Designing an antibody Fv against a bacterial nucleotidyltransferase substrate binding protein

Our target was a bacterial nucleotidyltransferase substrate binding protein: MNEMLNDKLANFSKALFRLKEGLLESGYALCLDGTLQRFEFTFETAWKAMKKFLLVEGFDCASPRDCLKKAFQSGYIKNEKIWLDMVKDRNLSSRIYDEKDAKAIYDRVKENYENEFEKLEVFLKEKIKTL

The starting antibody Fv, numbered sequentially along each chain, was: VH: EVQLVESGGGLVQPGRSLRLSCAASGFTFSSYVMHWARQVPGKGLEWVSGITGDGGLTEYADSVKGRFAMSRDNAKNSLYLEMNSLRTEDTALYYCAKDRDESDYFDNADFDVWGQGTTVTVSS VL: DIQMTQSPSSLSASVGDRVTITCRASQSSDSDASWYQQKPGKAPKLLINSDGILQSGVPPWFSGSGSGTDFTLTISSLQPEDFATYYCQQLFPRQVTFGQGTKVEIK

The two are predicted to dock like this:
Amino acid sequence: MNEMLNDKLANFSKALFRLKEGLLESGYALCLDGTLQRFEFTFETAWKAMKKFLLVEGFDCASPRDCLKKAFQSGYIKNEKIWLDMVKDRNLSSRIYDEKDAKAIYDRVKENYENEFEKLEVFLKEKIKTL
Amino acid sequence: EVQLVESGGGLVQPGRSLRLSCAASGFTFSSYVMHWARQVPGKGLEWVSGITGDGGLTEYADSVKGRFAMSRDNAKNSLYLEMNSLRTEDTALYYCAKDRDESDYFDNADFDVWGQGTTVTVSS
Amino acid sequence: DIQMTQSPSSLSASVGDRVTITCRASQSSDSDASWYQQKPGKAPKLLINSDGILQSGVPPWFSGSGSGTDFTLTISSLQPEDFATYYCQQLFPRQVTFGQGTKVEIK
Repeated sequence: MNEMLNDKLANFSKALFRLKEGLLESGYALCLDGTLQRFEFTFETAWKAMKKFLLVEGFDCASPRDCLKKAFQSGYIKNEKIWLDMVKDRNLSSRIYDEKDAKAIYDRVKENYENEFEKLEVFLKEKIKTL
Repeated sequence: EVQLVESGGGLVQPGRSLRLSCAASGFTFSSYVMHWARQVPGKGLEWVSGITGDGGLTEYADSVKGRFAMSRDNAKNSLYLEMNSLRTEDTALYYCAKDRDESDYFDNADFDVWGQGTTVTVSS
Repeated sequence: DIQMTQSPSSLSASVGDRVTITCRASQSSDSDASWYQQKPGKAPKLLINSDGILQSGVPPWFSGSGSGTDFTLTISSLQPEDFATYYCQQLFPRQVTFGQGTKVEIK
């Protein structure tokens, strides 16, 4: 049980570290697509981690939106709206051929989403000690 | 009550085209990711392609990419596979499958309902 | 280019035996494996989803475990209706991959 939670948390932490690296280099247009890819992976690992933690607490959820609702109700995240915006942007990032839209997502990652990921990482590191 | 029924299989010559259909019933079709998978008789399962509920994202196995096109018509509860430039190695039983995944993205791959399949034979 | 390799490819077992099937992916994924059972002439049936949840109507002697690249299906006490071919499957970025299958035969 804790081994599965540790694995999901480790995957999320690695993805977040790679995203933060990309954001530091993001003054270059060539890094835009790479940073969006890292955002997609970070979001995927984050919501899958929350899903597994919630399952251990007795809450089952099958989709990002359902899991984020339950994560908010359980105190894993404090701003449900920002996380729902992440879902929209993650889904858009896989469909983008428009550089303007890609940059808009990149800016939201840099300005809003990265900080939310860090808050979740801190929470999960403390939460796993009580499960 | 959830049902998937494939049709459109048959015998075709290499290099020709074929269109498979899958009729869905018993669930809200537009909410779910759908897939095609195939199986050569006596052999294992191979994923072919997937499409999100809104039809906005499609993905293909490398073996069929550029030759096959997957689509859906949510008003008709129908899934399609356009198979072009068919090869003898495309000979298989083709299954339509429902994923439990309800997102506009590929977040899971749990094929909880399968059709009976339709046979495609590519031979001269 | 992502492969999932099941071990063994086939096995013979008796009713009541504990059967273990392993599945190894050539690269890691954040999605865990799901498991399917297929009997001759029938479509595959989902046994255990990617969250490790037993599907409705699946007997309690099936279980799945593992993460990352290594996954295991366990049949704790094999029953006559469990002789079939079993497949693992995993979601990867931009693709879904099945294992090659494991045939479980009566000894």

Nothing was tested at the bench, so every structure and every effect on binding is a prediction.

The first trial replaced light-chain S with D at position 31, and the calculation was indifferent. A hydrogen bond to the target's K48 became a salt bridge, with added packing. Meanwhile, the salt bridge to target K8 passed from light-chain D32 to D30. A new charge pair thus brought no clear net gain, and the starting design stayed.

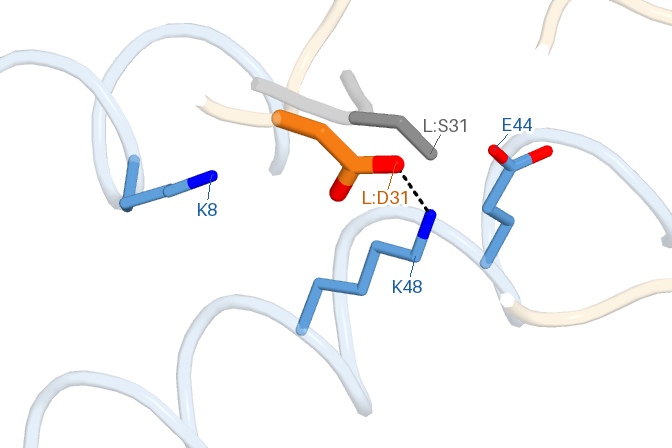
Light-chain S to D at position 31, with the old side chain gray, the new one orange, and target K8, E44 and K48 blue. Throughout, dashed lines are the polar contacts of just the one model drawn; the discussion ignores those that don't recur across predictions.

Trial 2, heavy-chain T to D at position 52, was strongly disfavored by the calculation. The threonine had only grazed target R95, yet with aspartate the antibody could not be placed reliably. So light a contact did not explain so large an effect.

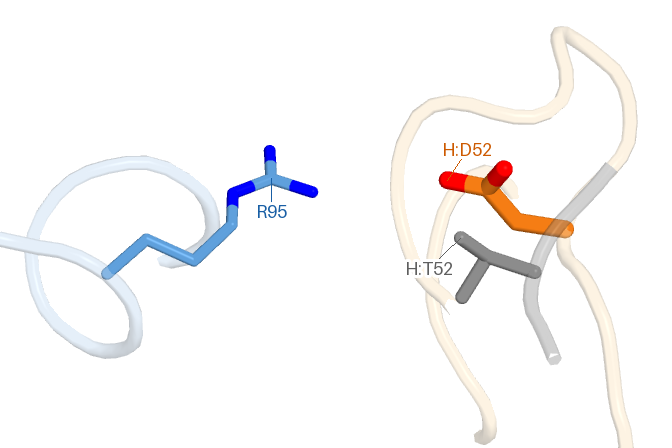
Heavy-chain T to D at position 52, near target R95.

In trial 3, heavy-chain D to F at position 107 was predicted to destabilize the complex greatly. This CDR-H3 aspartate had rested against the target's W47 and P64, with a backbone hydrogen bond to K48 and a salt bridge to R90. Phenylalanine gave no dependable structure, perhaps because it removed the charge and crowded the site.

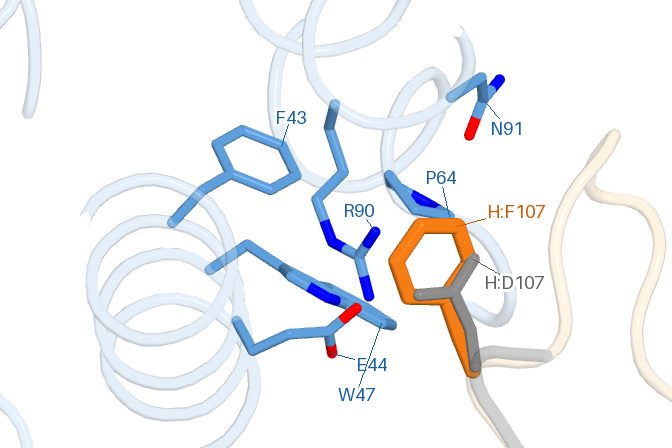
Heavy-chain D to F at position 107, with target W47, P64 and R90.

Trial 4 combined heavy-chain D to A at position 101 with light-chain S to D at position 31 and R to K at position 94. The calculation favored the set. The alanine brushed target A62, where the aspartate had made no lasting contact, while the lysine gave up the arginine's faint touch on target S94. Light-chain D31 again paired with target K48, and light-chain D30 took over target K8. Since position 31 alone had made little difference, the other replacements probably contributed, though neither was isolated. All three were carried forward in the best design so far.

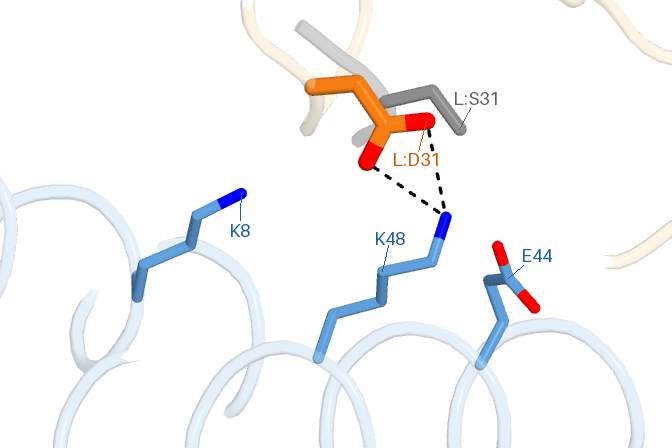
Light-chain S to D at position 31, with target K8, E44 and K48.

Trial 5 made heavy-chain E to D at position 102 and D to W at position 107, plus light-chain D to G at position 31. Together they were expected to hurt badly. The old residues had, respectively, skimmed the target's S63 and formed salt bridges with its R90 and K48. No trustworthy arrangement emerged, but neither tryptophan nor glycine could have supplied those bridges.

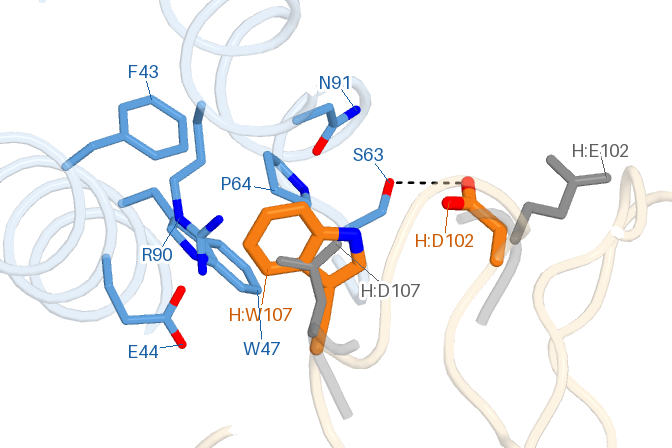
Heavy-chain D to W at position 107 and E to D at position 102, with target W47, S63 and R90.

Trial 6 changed the heavy chain: D to E at position 54, Y to E at position 105 and N to I at position 108. The calculation disfavored it. Position 54 lost its salt bridge to target R95 despite keeping its charge, suggesting that length mattered. Position 105 still lay against the target's N91 but lost E40 and R90. The isoleucine traded a hydrogen bond to the backbone of target A62 for packing there and on W47. New salt bridges to the target's D60 and R65 apparently did not compensate.

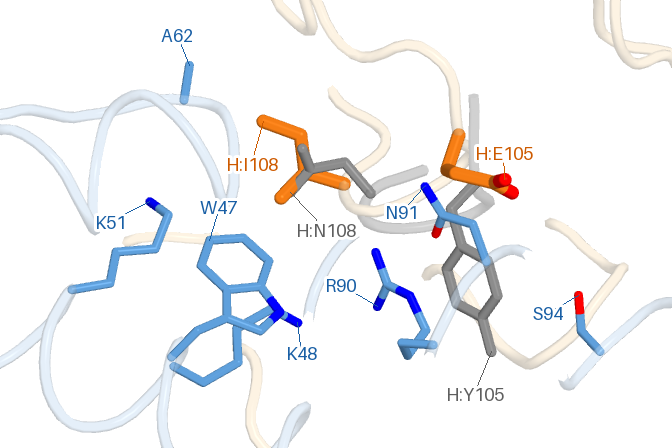
Heavy-chain Y to E at position 105 and N to I at position 108, with target W47, A62 and N91.

In trial 7, heavy-chain D to Q at position 104 and Y to D at position 105 joined light-chain D to L at position 32. A large destabilization was predicted. The heavy-chain residues had hydrogen-bonded to the target's R95 and E40, and the light-chain aspartate had paired with its K52. The new complex was too uncertain to show which loss mattered.

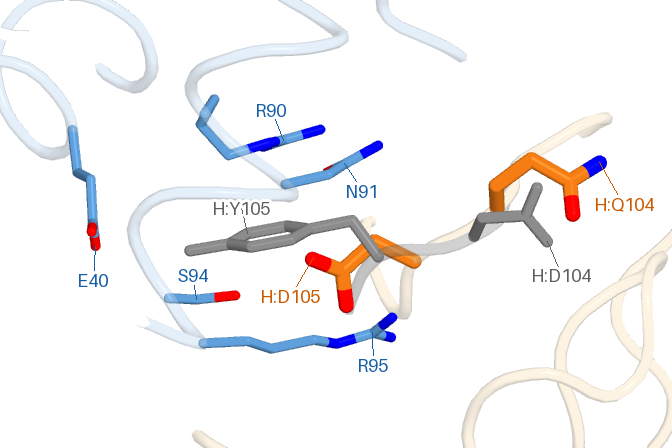
Heavy-chain Y to D at position 105 and D to Q at position 104, with target E40, R90 and R95.

Trial 8 took heavy-chain Y to L at position 105 and D to N at position 107, with light-chain D to S at position 31. This was heavily disfavored, and no reliable binding mode appeared. Removing the ring that lay on target R90 and N91, along with the charges facing target R90 and K48, may have cost too much at once.

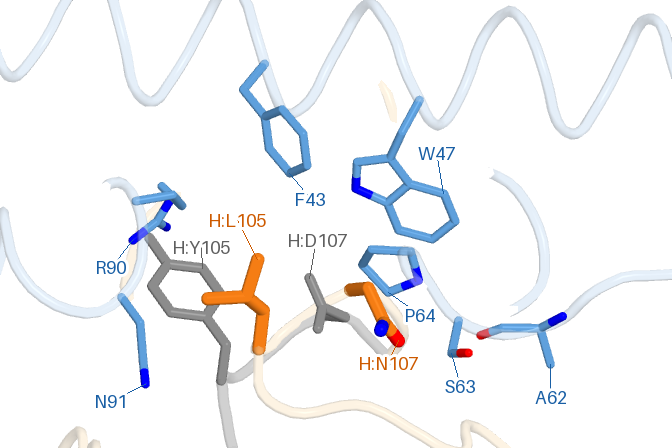
Heavy-chain Y to L at position 105 and D to N at position 107, with target W47, R90 and N91.

Heavy-chain G to P at position 56, in trial 9, was expected to hurt. Both residues only skimmed target R95, but heavy-chain D104 exchanged its backbone hydrogen bond to that arginine for a salt bridge with target R65. Proline's restricted backbone may have nudged the neighboring loops.

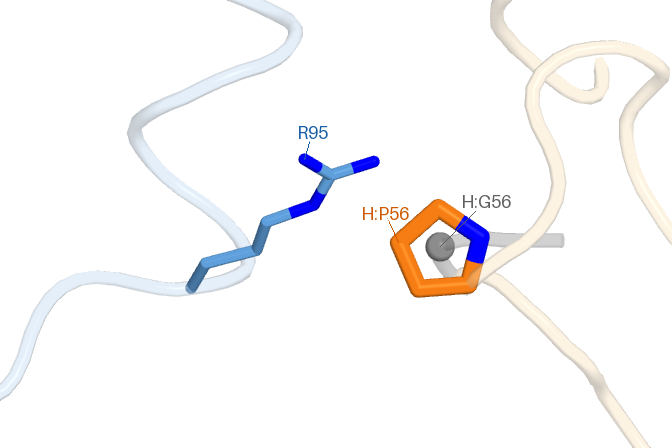
Heavy-chain G to P at position 56, near target R95.

Trial 10 brought together heavy-chain Y to R at position 105, light-chain D to N at position 30 and light-chain D to W at position 51. The calculation strongly disfavored them and could not settle on a structure. The aspartates had paired with the target's K8 and K51, and the tyrosine had leaned on its R90. A more positive binder plausibly suited this basic surface poorly.

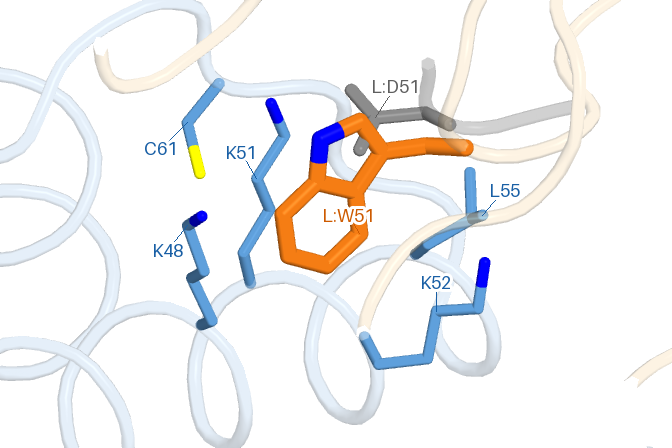
Light-chain D to W at position 51, with target K51, K52 and L55.

In trial 11, heavy-chain Y to F at position 105 was predicted to destabilize the complex severely. Phenylalanine kept the ring that had met target R90 and N91 but lacked the hydroxyl for hydrogen bonding to target E40. That pointed to a need for the polar tip, although there was no credible new structure to inspect.

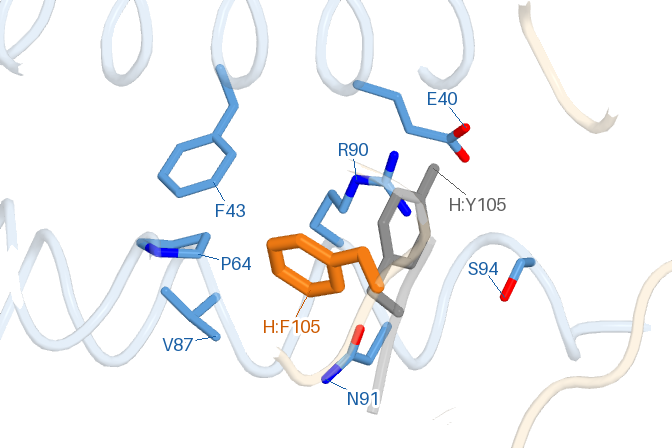
Heavy-chain Y to F at position 105, with target E40, R90 and N91.

Trial 12, light-chain D to I at position 31, was disfavored by the calculation. The salt bridge to target K48 dwindled to a glancing contact. Light-chain D30 paired with that lysine instead, giving up its salt bridge to target K8 and its hydrogen bond to target N11. Serine and aspartate had fared alike here, so polarity seemed to matter more than charge.

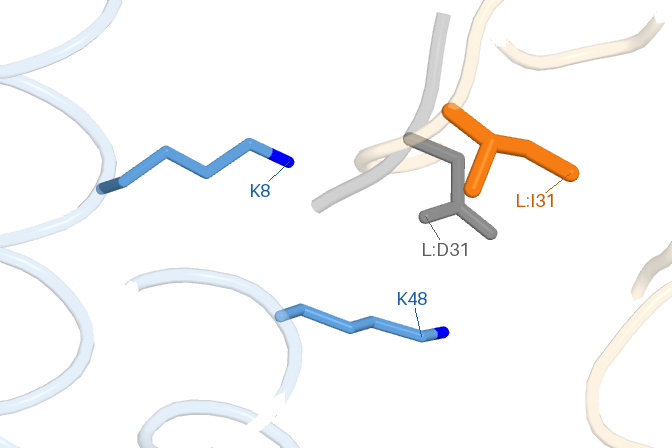
Light-chain D to I at position 31, with target K8 and K48.

For trial 13, the replacement was heavy-chain D to R at position 104, and it was expected to hurt greatly. The backbone hydrogen bond to target R95 survived, so the contacts did not explain the result. Repulsion from the target's nearby arginines was one possibility.

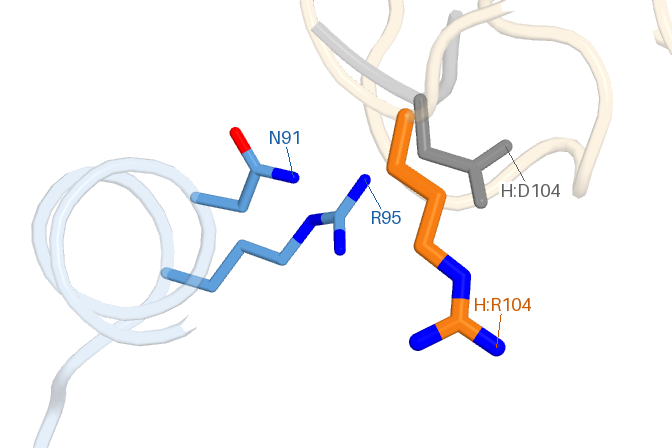
Heavy-chain D to R at position 104, with target N91 and R95.

Trial 14, light-chain D to T at position 30, was predicted to stabilize the complex. Threonine kept the backbone hydrogen bond to target K8 but lost the salt bridge and packing there, along with the hydrogen bond to target N11. It settled against target F41, probably helped by its methyl group. Light-chain D32 regained target K8, light-chain S67 hydrogen-bonded to target D7, and heavy-chain L57 met target S94, while light-chain I53 left target L55. With a neighbor able to serve the lysine, the charge at position 30 was apparently dispensable. This became the best design so far.

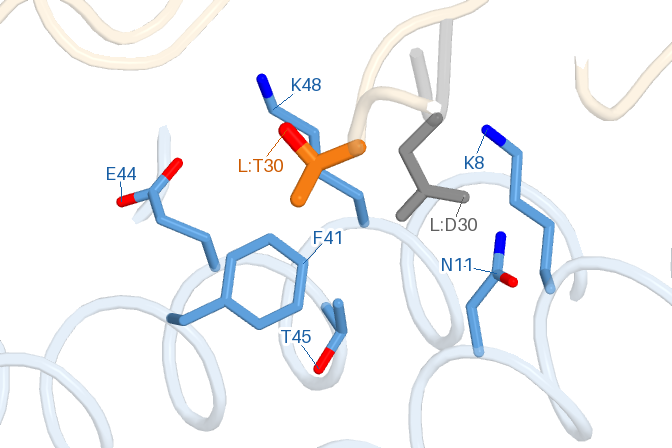
Light-chain D to T at position 30, with target K8, N11 and F41.

Trial 15 made three heavy-chain replacements: D to T at position 104, Y to D at position 105 and D to A at position 107. The calculation disfavored them by a wide margin. The antibody shifted, and positions 104 and 105 engaged target R65. Alanine stayed against the target's W47 and P64 but could not pair with R90, and heavy-chain D54 lost target R95. The new contacts seemed a poor exchange.

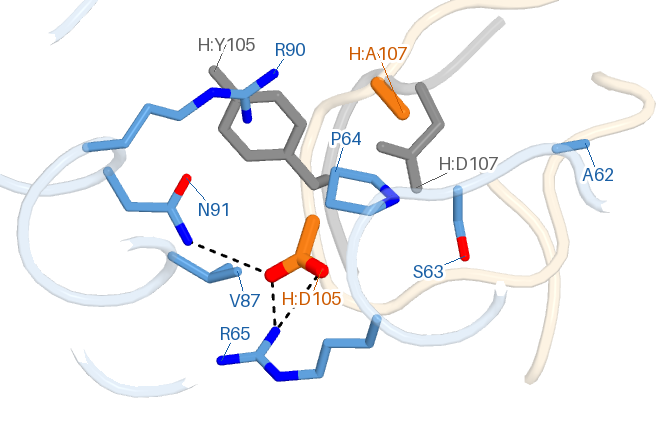
Heavy-chain Y to D at position 105 and D to A at position 107, with the old binder laid onto the new pose beside target P64, R65 and R90.

In trial 16, heavy-chain G to P at position 53 was expected neither to help nor to hurt. Neither residue held on to the target, and the replacement was not kept. Heavy-chain D104 switched from target R95 to R65, as in trial 9, so that switch alone was probably not harmful.

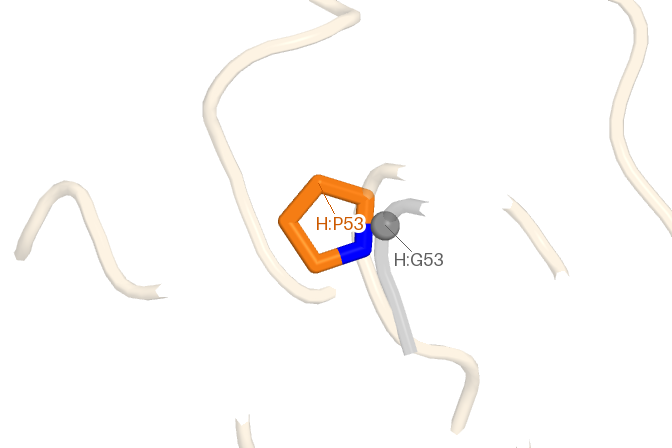
Heavy-chain G to P at position 53, with no target residue close enough to draw.

Light-chain D to Y at position 32, in trial 17, was predicted to be strongly destabilizing. Salt bridges to the target's K8 and K52 gave way to packing against its M4. Light-chain D31 picked up target K8, but that apparently could not replace an acid serving both lysines.

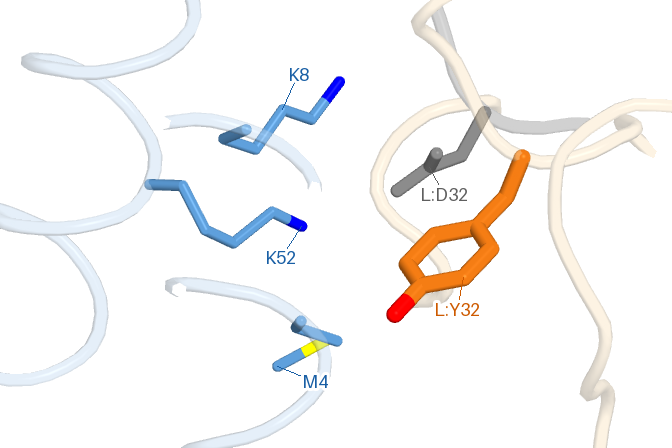
Light-chain D to Y at position 32, with target M4, K8 and K52.

The best design overall came from trial 14, carrying heavy-chain A101 and light-chain T30, D31 and K94. The calculation strongly favored it over the start, with moderate confidence in its interface. Its sequence was: VH: EVQLVESGGGLVQPGRSLRLSCAASGFTFSSYVMHWARQVPGKGLEWVSGITGDGGLTEYADSVKGRFAMSRDNAKNSLYLEMNSLRTEDTALYYCAKDRAESDYFDNADFDVWGQGTTVTVSS VL: DIQMTQSPSSLSASVGDRVTITCRASQSSTDDASWYQQKPGKAPKLLINSDGILQSGVPPWFSGSGSGTDFTLTISSLQPEDFATYYCQQLFPKQVTFGQGTKVEIK

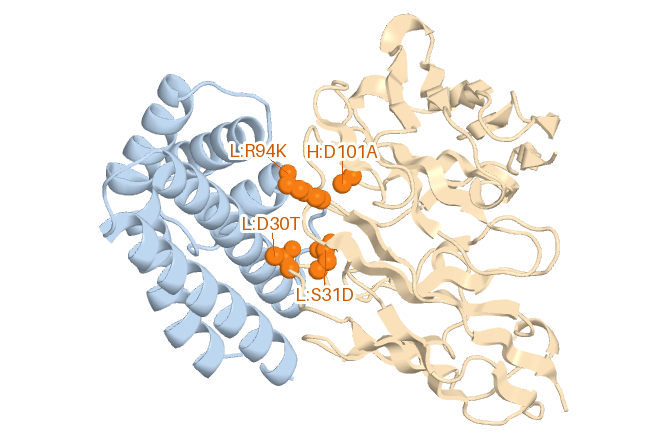
The final complex, with the target pale blue, the binder pale orange and the side chains that differ from the start as orange spheres.

So what did this target want? The predictions favored well-placed aspartates facing its lysines and arginines. The clearest cases were light-chain D32 with target K8 and K52, and heavy-chain D107 with target R90. Heavy-chain D54 and light-chain D51 paired with target R95 and K51, respectively, but were never changed alone. Heavy-chain position 105 preferred tyrosine even over phenylalanine, although its hydrogen bond to target E40 was absent from the final model. On the light chain, the predictions favored threonine at position 30, against target F41, and a small polar residue at position 31.

They argued against bulky aromatics in place of the key aspartates, a hydrophobic residue at light-chain position 31 and, on the heavy chain, arginine at 104 or proline at 56. Nor was negative charge welcome everywhere: aspartate at heavy-chain position 52 was strongly disfavored, even with a target arginine nearby.